# Fitting a helical minibinder to a Campylobacter protein

How does a small helical protein grip a surface that mixes aromatic rings, charged groups and exposed backbone? Burying rings is favorable, but polar groups that lose their water need new partners. This site, formed by strands and loops of a DUF1566 domain-containing protein from Campylobacter concisus, poses both demands.

Target sequence: HAEELSTACYRDNDKNVVICSEKKLGRLMWQDEKQSFQGTWEQAQEYCKIVNLAGYRDWRLPTETELLSITERSNPALNTAFKYIADPKYSDYWSQTKYAIGSSYPWFVGFSLGYAGWNCVYCRLFVRCVRQY

Starting binder, 84 residues: MSKVSKEEIRKAALEKMKEYEKKGSELVSPLSSLMAVLLSGGDDEVDLDDPELKELLEKFFDMYDEEEKEKLKEALEEIIKKAR

Predicted starting complex, target first:
């Protein structure tokens, strides 16, 4: 019996989104497009606000916990319902979660190996927007 | 000793990251990712002899060319030394 986060996902191939269900996070719809936006932390937040995908405009940058919910023990360490990952070498994705020590270092999740950390706000990471479904 | 405080590692790592930022080094993000790998998990300490951690670090370093890998390993050694 696994005690880890259990997330069930399926992909809507026509709309380029993945819908994931997790007990505590509920139903989330994730962007899954061939091209991934890359930018600073501020640009990442602005980008998600303007995304128009699957007929929705209420996209946002995910929390660290939400990003972790789609990690898996796979290669790459991303839930297998997802079709796209931005870069095999630099698969680090911004979260909206701020690191309590040094507010200049928001959290990110890396999907090459499945890790979480904090990075400089001016560093350029990838973005996978999310919305409540 | 094989176990090192995560808090001391974070402090040393932040100092090193600030140093790299000041120099305009392209190693800031790789160093951040390295620290993410090193500090993964829920414990308050890192066990440097943990075989699972060693395997993960090997996979991480394999993503970089030899010059980048060497610089990141030197930074890691300095960070660990300072954290002790």
């Amino acid at each position: 019996h696994a005690e880890e986060l259990s997330t069930a996902c399926y992909r809507d191939n026509d709309k380029n989104v993945v819908i994931c269900s997790e007990k505590k996070l509920g139903r989330l719809m994730w962007q899954d497009e061939k091209q991934s936006f890359q930018g600073t932390w501020e640009q990442a937040q602005e980008y998600c606000k303007i995304v128009n995908l699957a007929g929705y405009r209420d996209w946002r940058l995910p929390t660290e916990t939400e990003l972790l919910s789609i990690t898996e023990r796979s290669n790459p360490a991303l839930n297998t319902a997802f079709k796209y990952i931005a870069d095999p070498k630099y698969s680090d994705y911004w979260s909206q979660t701020k690191y309590a020590i040094g507010s200049s270092y928001p959290w990110f999740v890396g999907f090459s190996l499945g890790y979480a950390g904090w990075n400089c706000v001016y560093c350029r990471l990838f973005v996978r927007c999310v919305r409540q479904y | 000793m094989s176990k090192v405080s995560k808090e001391e590692i974070r402090k040393a790592a932040l100092e090193k990251m600030k140093e790299y930022e000041k120099k305009g080094s392209e190693l800031v993000s790789p160093l951040s990712s390295l620290m993410a790998v090193l500090l993964s998990g829920g414990d308050d300490e890192v066990d440097l002899d943990d075989p699972e951690l060693k395997e993960l670090l090997e996979k991480f370093f394999d993503m970089y060319d030899e010059e980048e890998k060497e610089k990141l390993k030197e930074a890691l050694e300095e960070i660990i030394k300072k954290a002790r």

Every structure here, and every gain or loss in binding, comes from computation rather than measurement. Each variant is built on the baseline, the best design so far, and compared with it. Mutations are always in the binder.

## S to R at position 33, L to R at position 56

Problem: S33, in helix 2, hydrogen-bonds to the target's D92 and rests against its Y115. L56, in helix 3, contacts target L113. Which is predicted to bind more tightly, variant or baseline?

Solution: The variant, which becomes the baseline. R33 forms a salt bridge with D92 and lies against target Y90, while R56 only grazes L113. The backbone of binder M63 gains a hydrogen bond to target K89. Charge pairing plausibly helps, though neither mutation is tested alone.

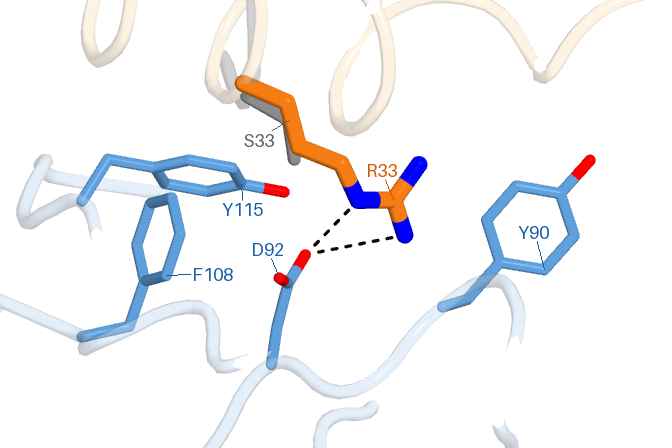
S to R at position 33 near target Y90, D92 and Y115, with the old side chain gray, the new one orange and target residues blue. The close-ups each come from a single predicted structure, whose polar contacts are dashed; the text follows the consensus of the predictions, so the two can differ.

## L to I at position 14, K to M at 18, E to M at 21, R to I at 56

Problem: In helix 1, L14 contacts target Y105, K18 brushes it and E21 hydrogen-bonds to it. R56 grazes target L113. Is this variant predicted to bind less well?

Solution: Yes, much less well, and no reliable complex emerges. Methionine cannot reproduce the glutamate's hydrogen bonding, but any of the four mutations could be responsible.

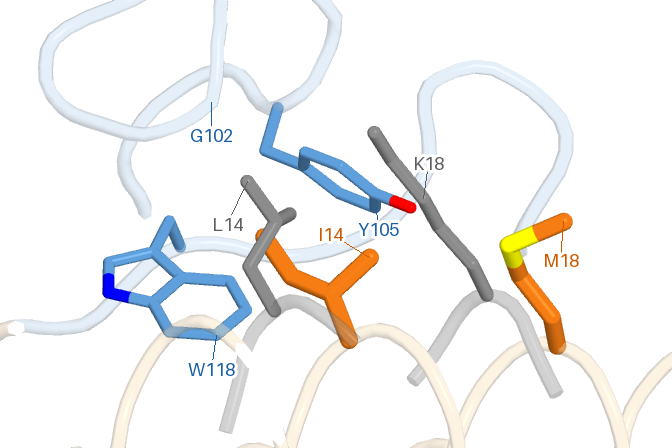
L to I at position 14 and K to M at 18, near target Y105 and W118.

## E to Q at position 21, S to Q at 32, A to V at 36, R to E at 56

Problem: E21 bonds to target Y105, and R56 grazes L113. In helix 2, S32 hydrogen-bonds to the target's W118 backbone and A36 touches its Y115. What do you predict for target engagement?

Solution: Probably far weaker engagement. The binder finds no convincing placement. Added bulk on helix 2 may crowd the target, although the charge changes could also matter.

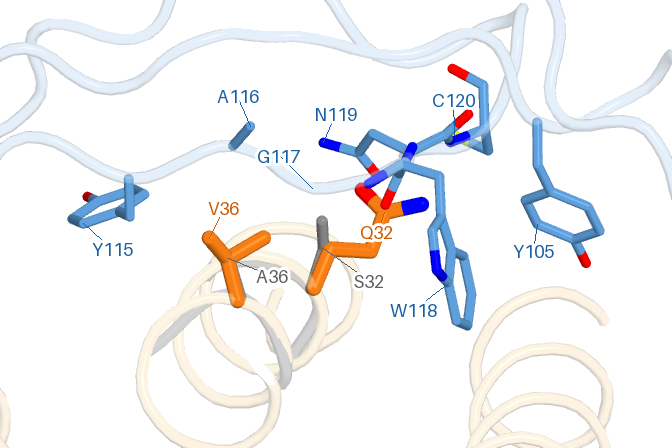
S to Q at position 32 and A to V at 36, overlaid on the earlier design's pose near target Y115, W118 and N119.

## S to D at position 29

Problem: S29, in helix 2, hydrogen-bonds to target N119. Does the variant or the baseline bind more tightly in the model?

Solution: The baseline. D29 keeps the bond and reaches target C123, and binder A36 meets target F108. However, the binder loses the M63 bond to K89 and the Y64 contact with Y90. Accommodating a carboxylate may shift it away from that target loop.

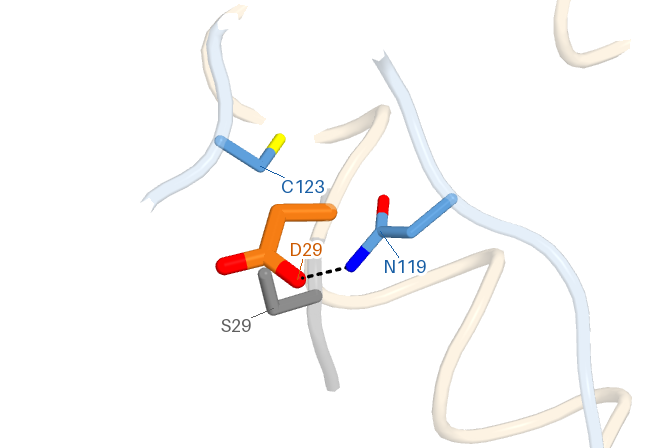
S to D at position 29, near target N119 and C123.

## E to R at position 21

Problem: E21 both touches and hydrogen-bonds to target Y105. Is binding expected to weaken with this charge reversal?

Solution: Yes, it is predicted to weaken. Yet R21 still bonds to Y105 and touches target C120, while binder R10, L39 and S40 gain contacts. The contacts do not explain the loss.

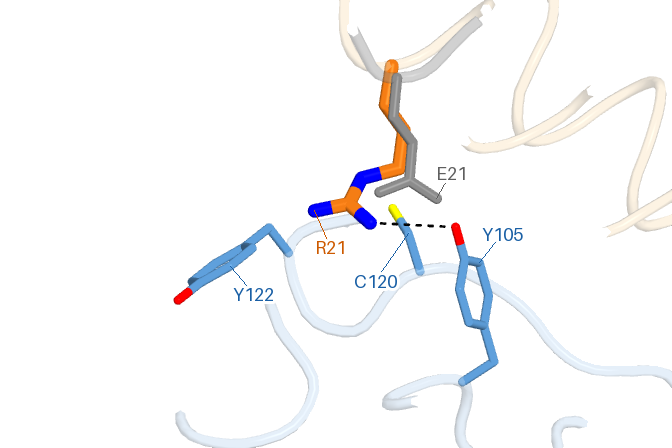
E to R at position 21, near target Y105, C120 and Y122.

## A to Y at position 36

Problem: The methyl group of A36 rests against target Y115. Predict the consequence of putting an aromatic ring here.

Solution: Probably much weaker engagement, with no dependable binding position. Tyrosines can stack, but the helix likely runs too close to the target strand to admit a ring.

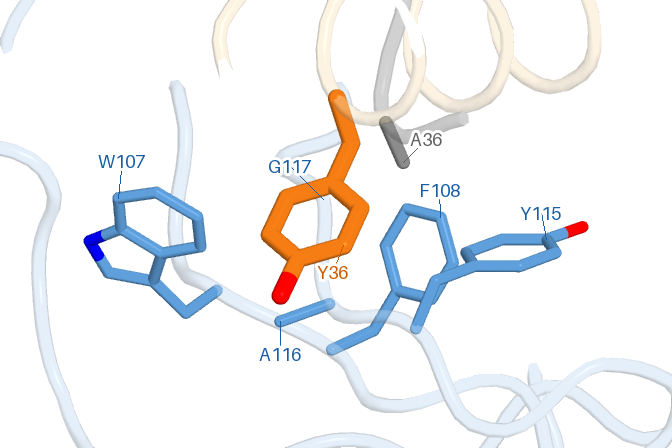
A to Y at position 36, near target Y115, A116 and G117.

## R to N at position 33, M to F at position 63

Problem: R33 pairs with target D92. M63, in helix 3, lies against target K89 and Y90 and bonds to K89 through its backbone. Which design has the tighter predicted binding?

Solution: The baseline, by a wide margin. The variant has no trustworthy docked structure. Asparagine cannot form the salt bridge, and rigid phenylalanine may fit poorly where methionine bends.

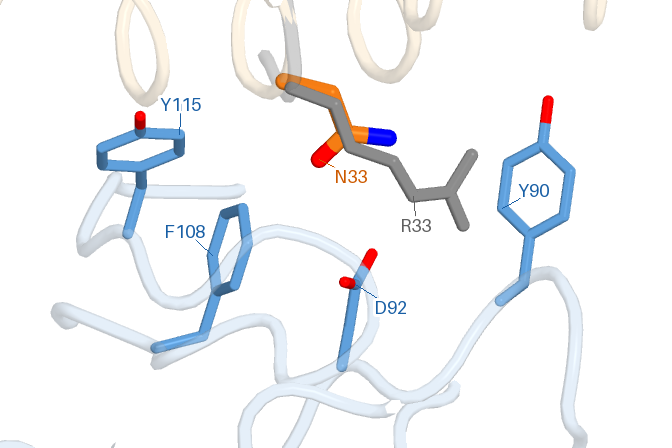
R to N at position 33, near target Y90, D92 and Y115.

## E to N at position 21, S to D at position 32

Problem: E21 bonds to target Y105. S32 bonds to the target's W118 backbone and contacts its N119. Is the variant expected to bind less well?

Solution: Yes, far less well, and its placement is uncertain. Asparagine may fall short of Y105, or burying aspartate against the strand may cost too much.

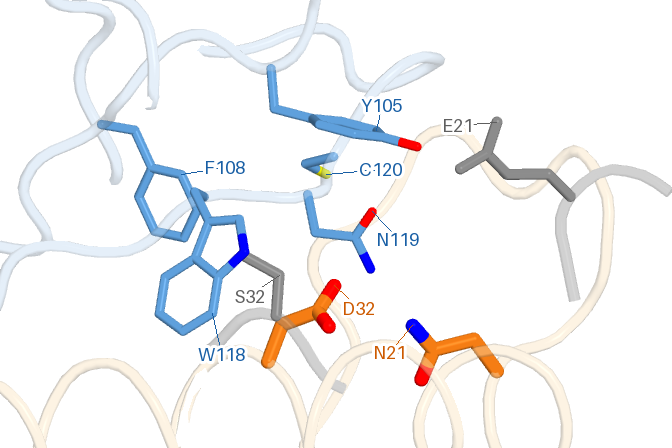
S to D at position 32 and E to N at 21, near target Y105, W118 and N119.

## A to G at position 36

Problem: Glycine removes the methyl group that touches target Y115. What do you predict for engagement?

Solution: Probably stronger engagement, so this is the new baseline. G36 only skims target Y115, A116 and G117, but binder R10 now contacts target Y99, and E21 adds a hydrogen bond to target Y122. Glycine usually destabilizes helices, yet here it may let the two proteins settle closer.

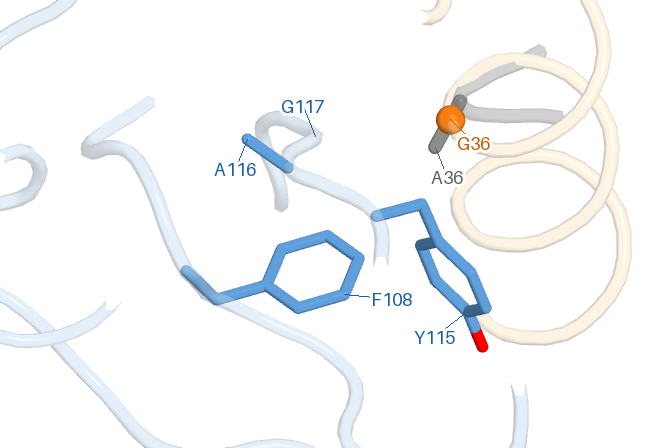
A to G at position 36, near target Y115, A116 and G117.

## G to I at position 36

Problem: G36 lightly touches the target strand from Y115 to G117. Does isoleucine or glycine give tighter modelled binding?

Solution: Glycine, by far. Isoleucine yields no credible complex. Together with the tyrosine result, this suggests there is little room here for a side chain.

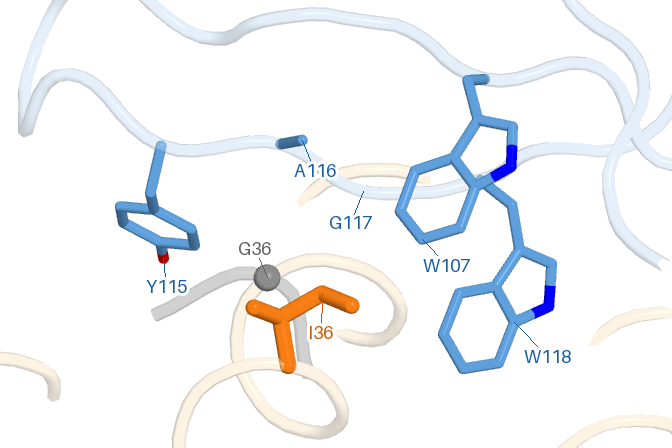
G to I at position 36, near target Y115, A116 and G117.

## S to N at position 32, R to L at 33, L to Q at 39, S to N at 40

Problem: S32 bonds to the target's W118 backbone, and R33 pairs with its D92. L39, in helix 2, contacts W118, while S40, in the following loop, brushes target Y115. Does predicted binding fall?

Solution: Yes, sharply, and the binder cannot be placed reliably. The mutations remove a salt bridge, enlarge position 32 and make a hydrophobic contact polar. Their effects cannot be separated.

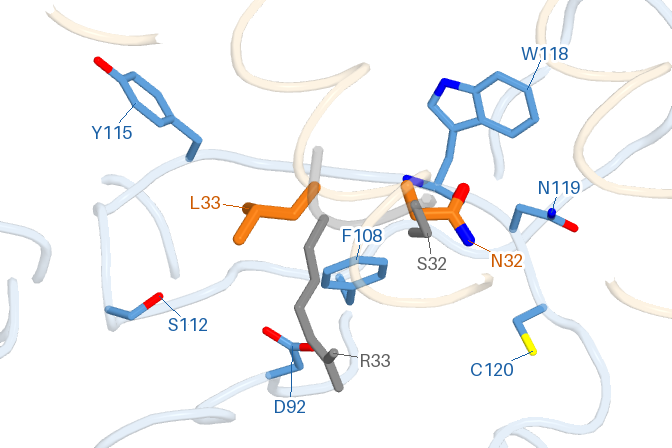
R to L at position 33 and S to N at 32, near target D92, Y115 and W118.

## R to K at position 33, R to G at position 56

Problem: R33 pairs with target D92 and lies against Y90 and Y115. In this baseline, R56 hydrogen-bonds to the target backbone at L113 and G114. Predict the effect on engagement.

Solution: Probably far weaker engagement, with no well-defined complex. Lysine keeps the charge but lacks arginine's flat guanidinium group, which suits aromatic neighbors. Glycine gives up the side-chain bonds of R56. Either loss might suffice.

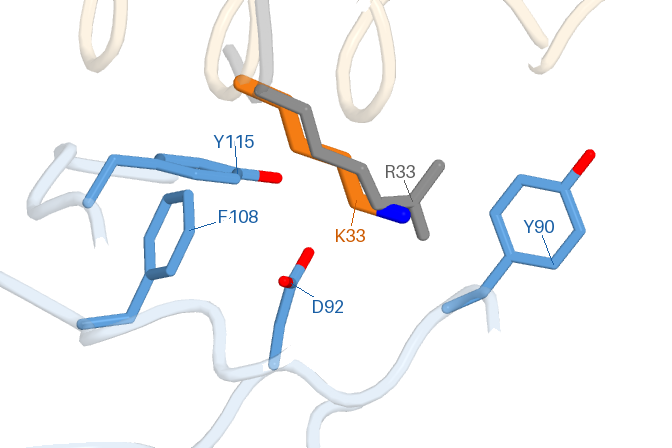
R to K at position 33, near target Y90, D92 and Y115.

## G to L at position 41

Problem: G41, in the loop after helix 2, has no persistent contact with the target. Which is computed to bind more tightly, variant or baseline?

Solution: The variant, and it takes over as baseline. L41 makes no lasting contact either, but binder V37 and R56 now press against target L113. The effect seems indirect, perhaps through a less flexible loop.

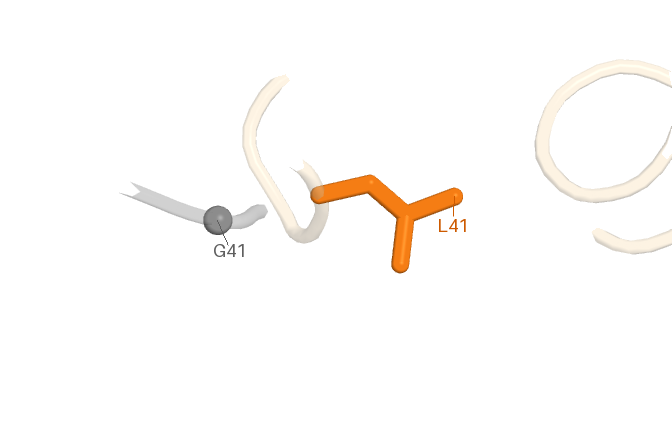
G to L at position 41, with no target residue near enough to show.

## E to D at position 21, K to H at position 59

Problem: E21 bonds to target Y105 and Y122. K59, in helix 3, contacts target L113. Is this variant modelled to bind less well?

Solution: Yes, much less well. D21 keeps both bonds, though it packs against Y122 instead of Y105. H59 still touches L113, but binder R56 loses its packing there. These small shifts hardly explain so large a drop.

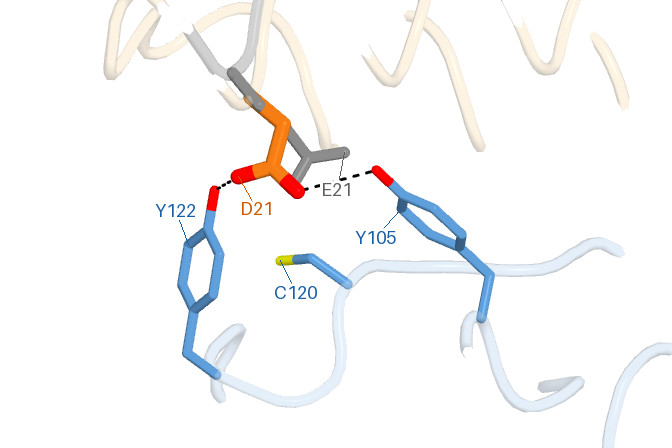
E to D at position 21, near target Y105 and Y122.

## S to F at position 32

Problem: S32 bonds to the target's W118 backbone and touches its N119. Predict how phenylalanine changes engagement.

Solution: Probably a steep decline. F32 contacts target Y105, W118 and N119, but the hydrogen bond disappears. Binder M17 loses its hold on Y105 and W118, and R56 its packing on L113. The ring likely displaces an existing partner.

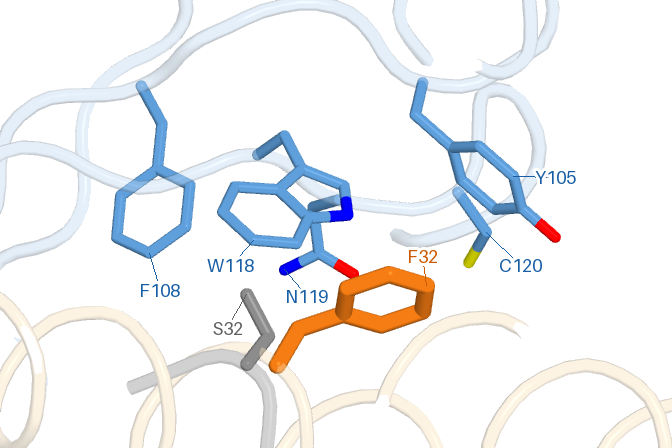
S to F at position 32, near target Y105, W118 and N119.

## V to L at position 28, P to A at 30, S to A at 32, F to L at 60

Problem: In helix 2, V28 skims target N119, C120 and C123, P30 makes no steady contact, and S32 bonds to the W118 backbone. F60, in helix 3, grazes target L113. Which design is predicted to bind more tightly?

Solution: The variant, so all four mutations are kept. L28 packs against C120, and A32 against target F108 and N119. A30 stays clear of the target, L60 grazes L113, and binder V37 loses its L113 contact. Snugger packing or a steadier helix could contribute, but no mutation is isolated. The S32 hydrogen bond appears dispensable.

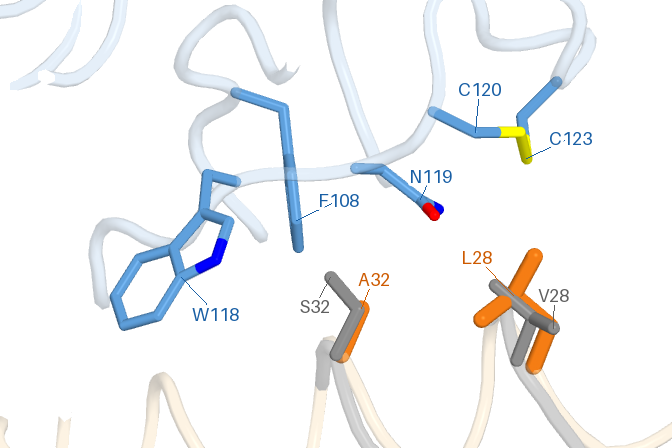
S to A at position 32 and V to L at 28, near target F108, N119 and C120.

## What this target wants

That last variant is the best overall. It carries L28, A30, A32, R33, G36, L41, R56 and L60, and is predicted to bind far better than the starting design, with a confidently modelled interface.

Final sequence: MSKVSKEEIRKAALEKMKEYEKKGSELLSALARLMGVLLSLGDDEVDLDDPELKERLEKLFDMYDEEEKEKLKEALEEIIKKAR

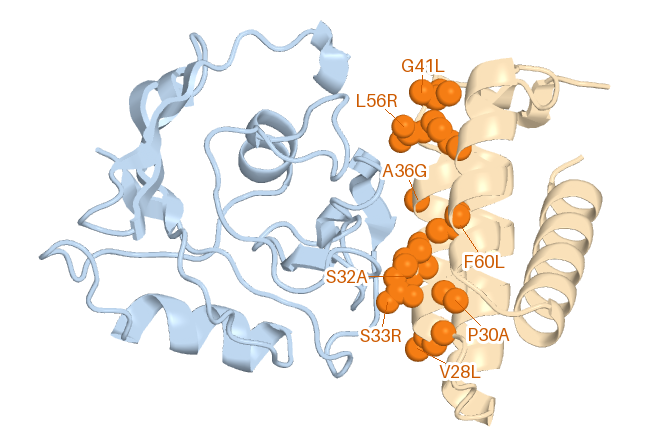
The final complex, with the target pale blue, the binder pale orange and side chains that differ from the start as orange spheres.

The predictions favor a helix 2 with very small residues facing the target strand: glycine at 36 and alanine or serine at 32. Around them, binder L28, V37 and L39 cover target C120, Y115 and W118, and S29 bonds to N119. Arginine at 33 pairs with target D92 beside two tyrosines, although its replacements are tested only alongside other mutations.

On helix 1, the favored design uses hydrophobic L14 and M17 against the target's Y105 and W118 patch, and glutamate at 21 to bond with Y105 and Y122. On helix 3, R56 bonds to the target backbone at L113 and G114, K59 covers L113, and M63 holds the K89 and Y90 loop. Leucine at 41 seems to help from outside the interface.

The predictions argue against bulk at 32 or 36, aspartate at 29 and arginine at 21. At this site, a new contact appears worthwhile only if it leaves the rest of the binder well seated.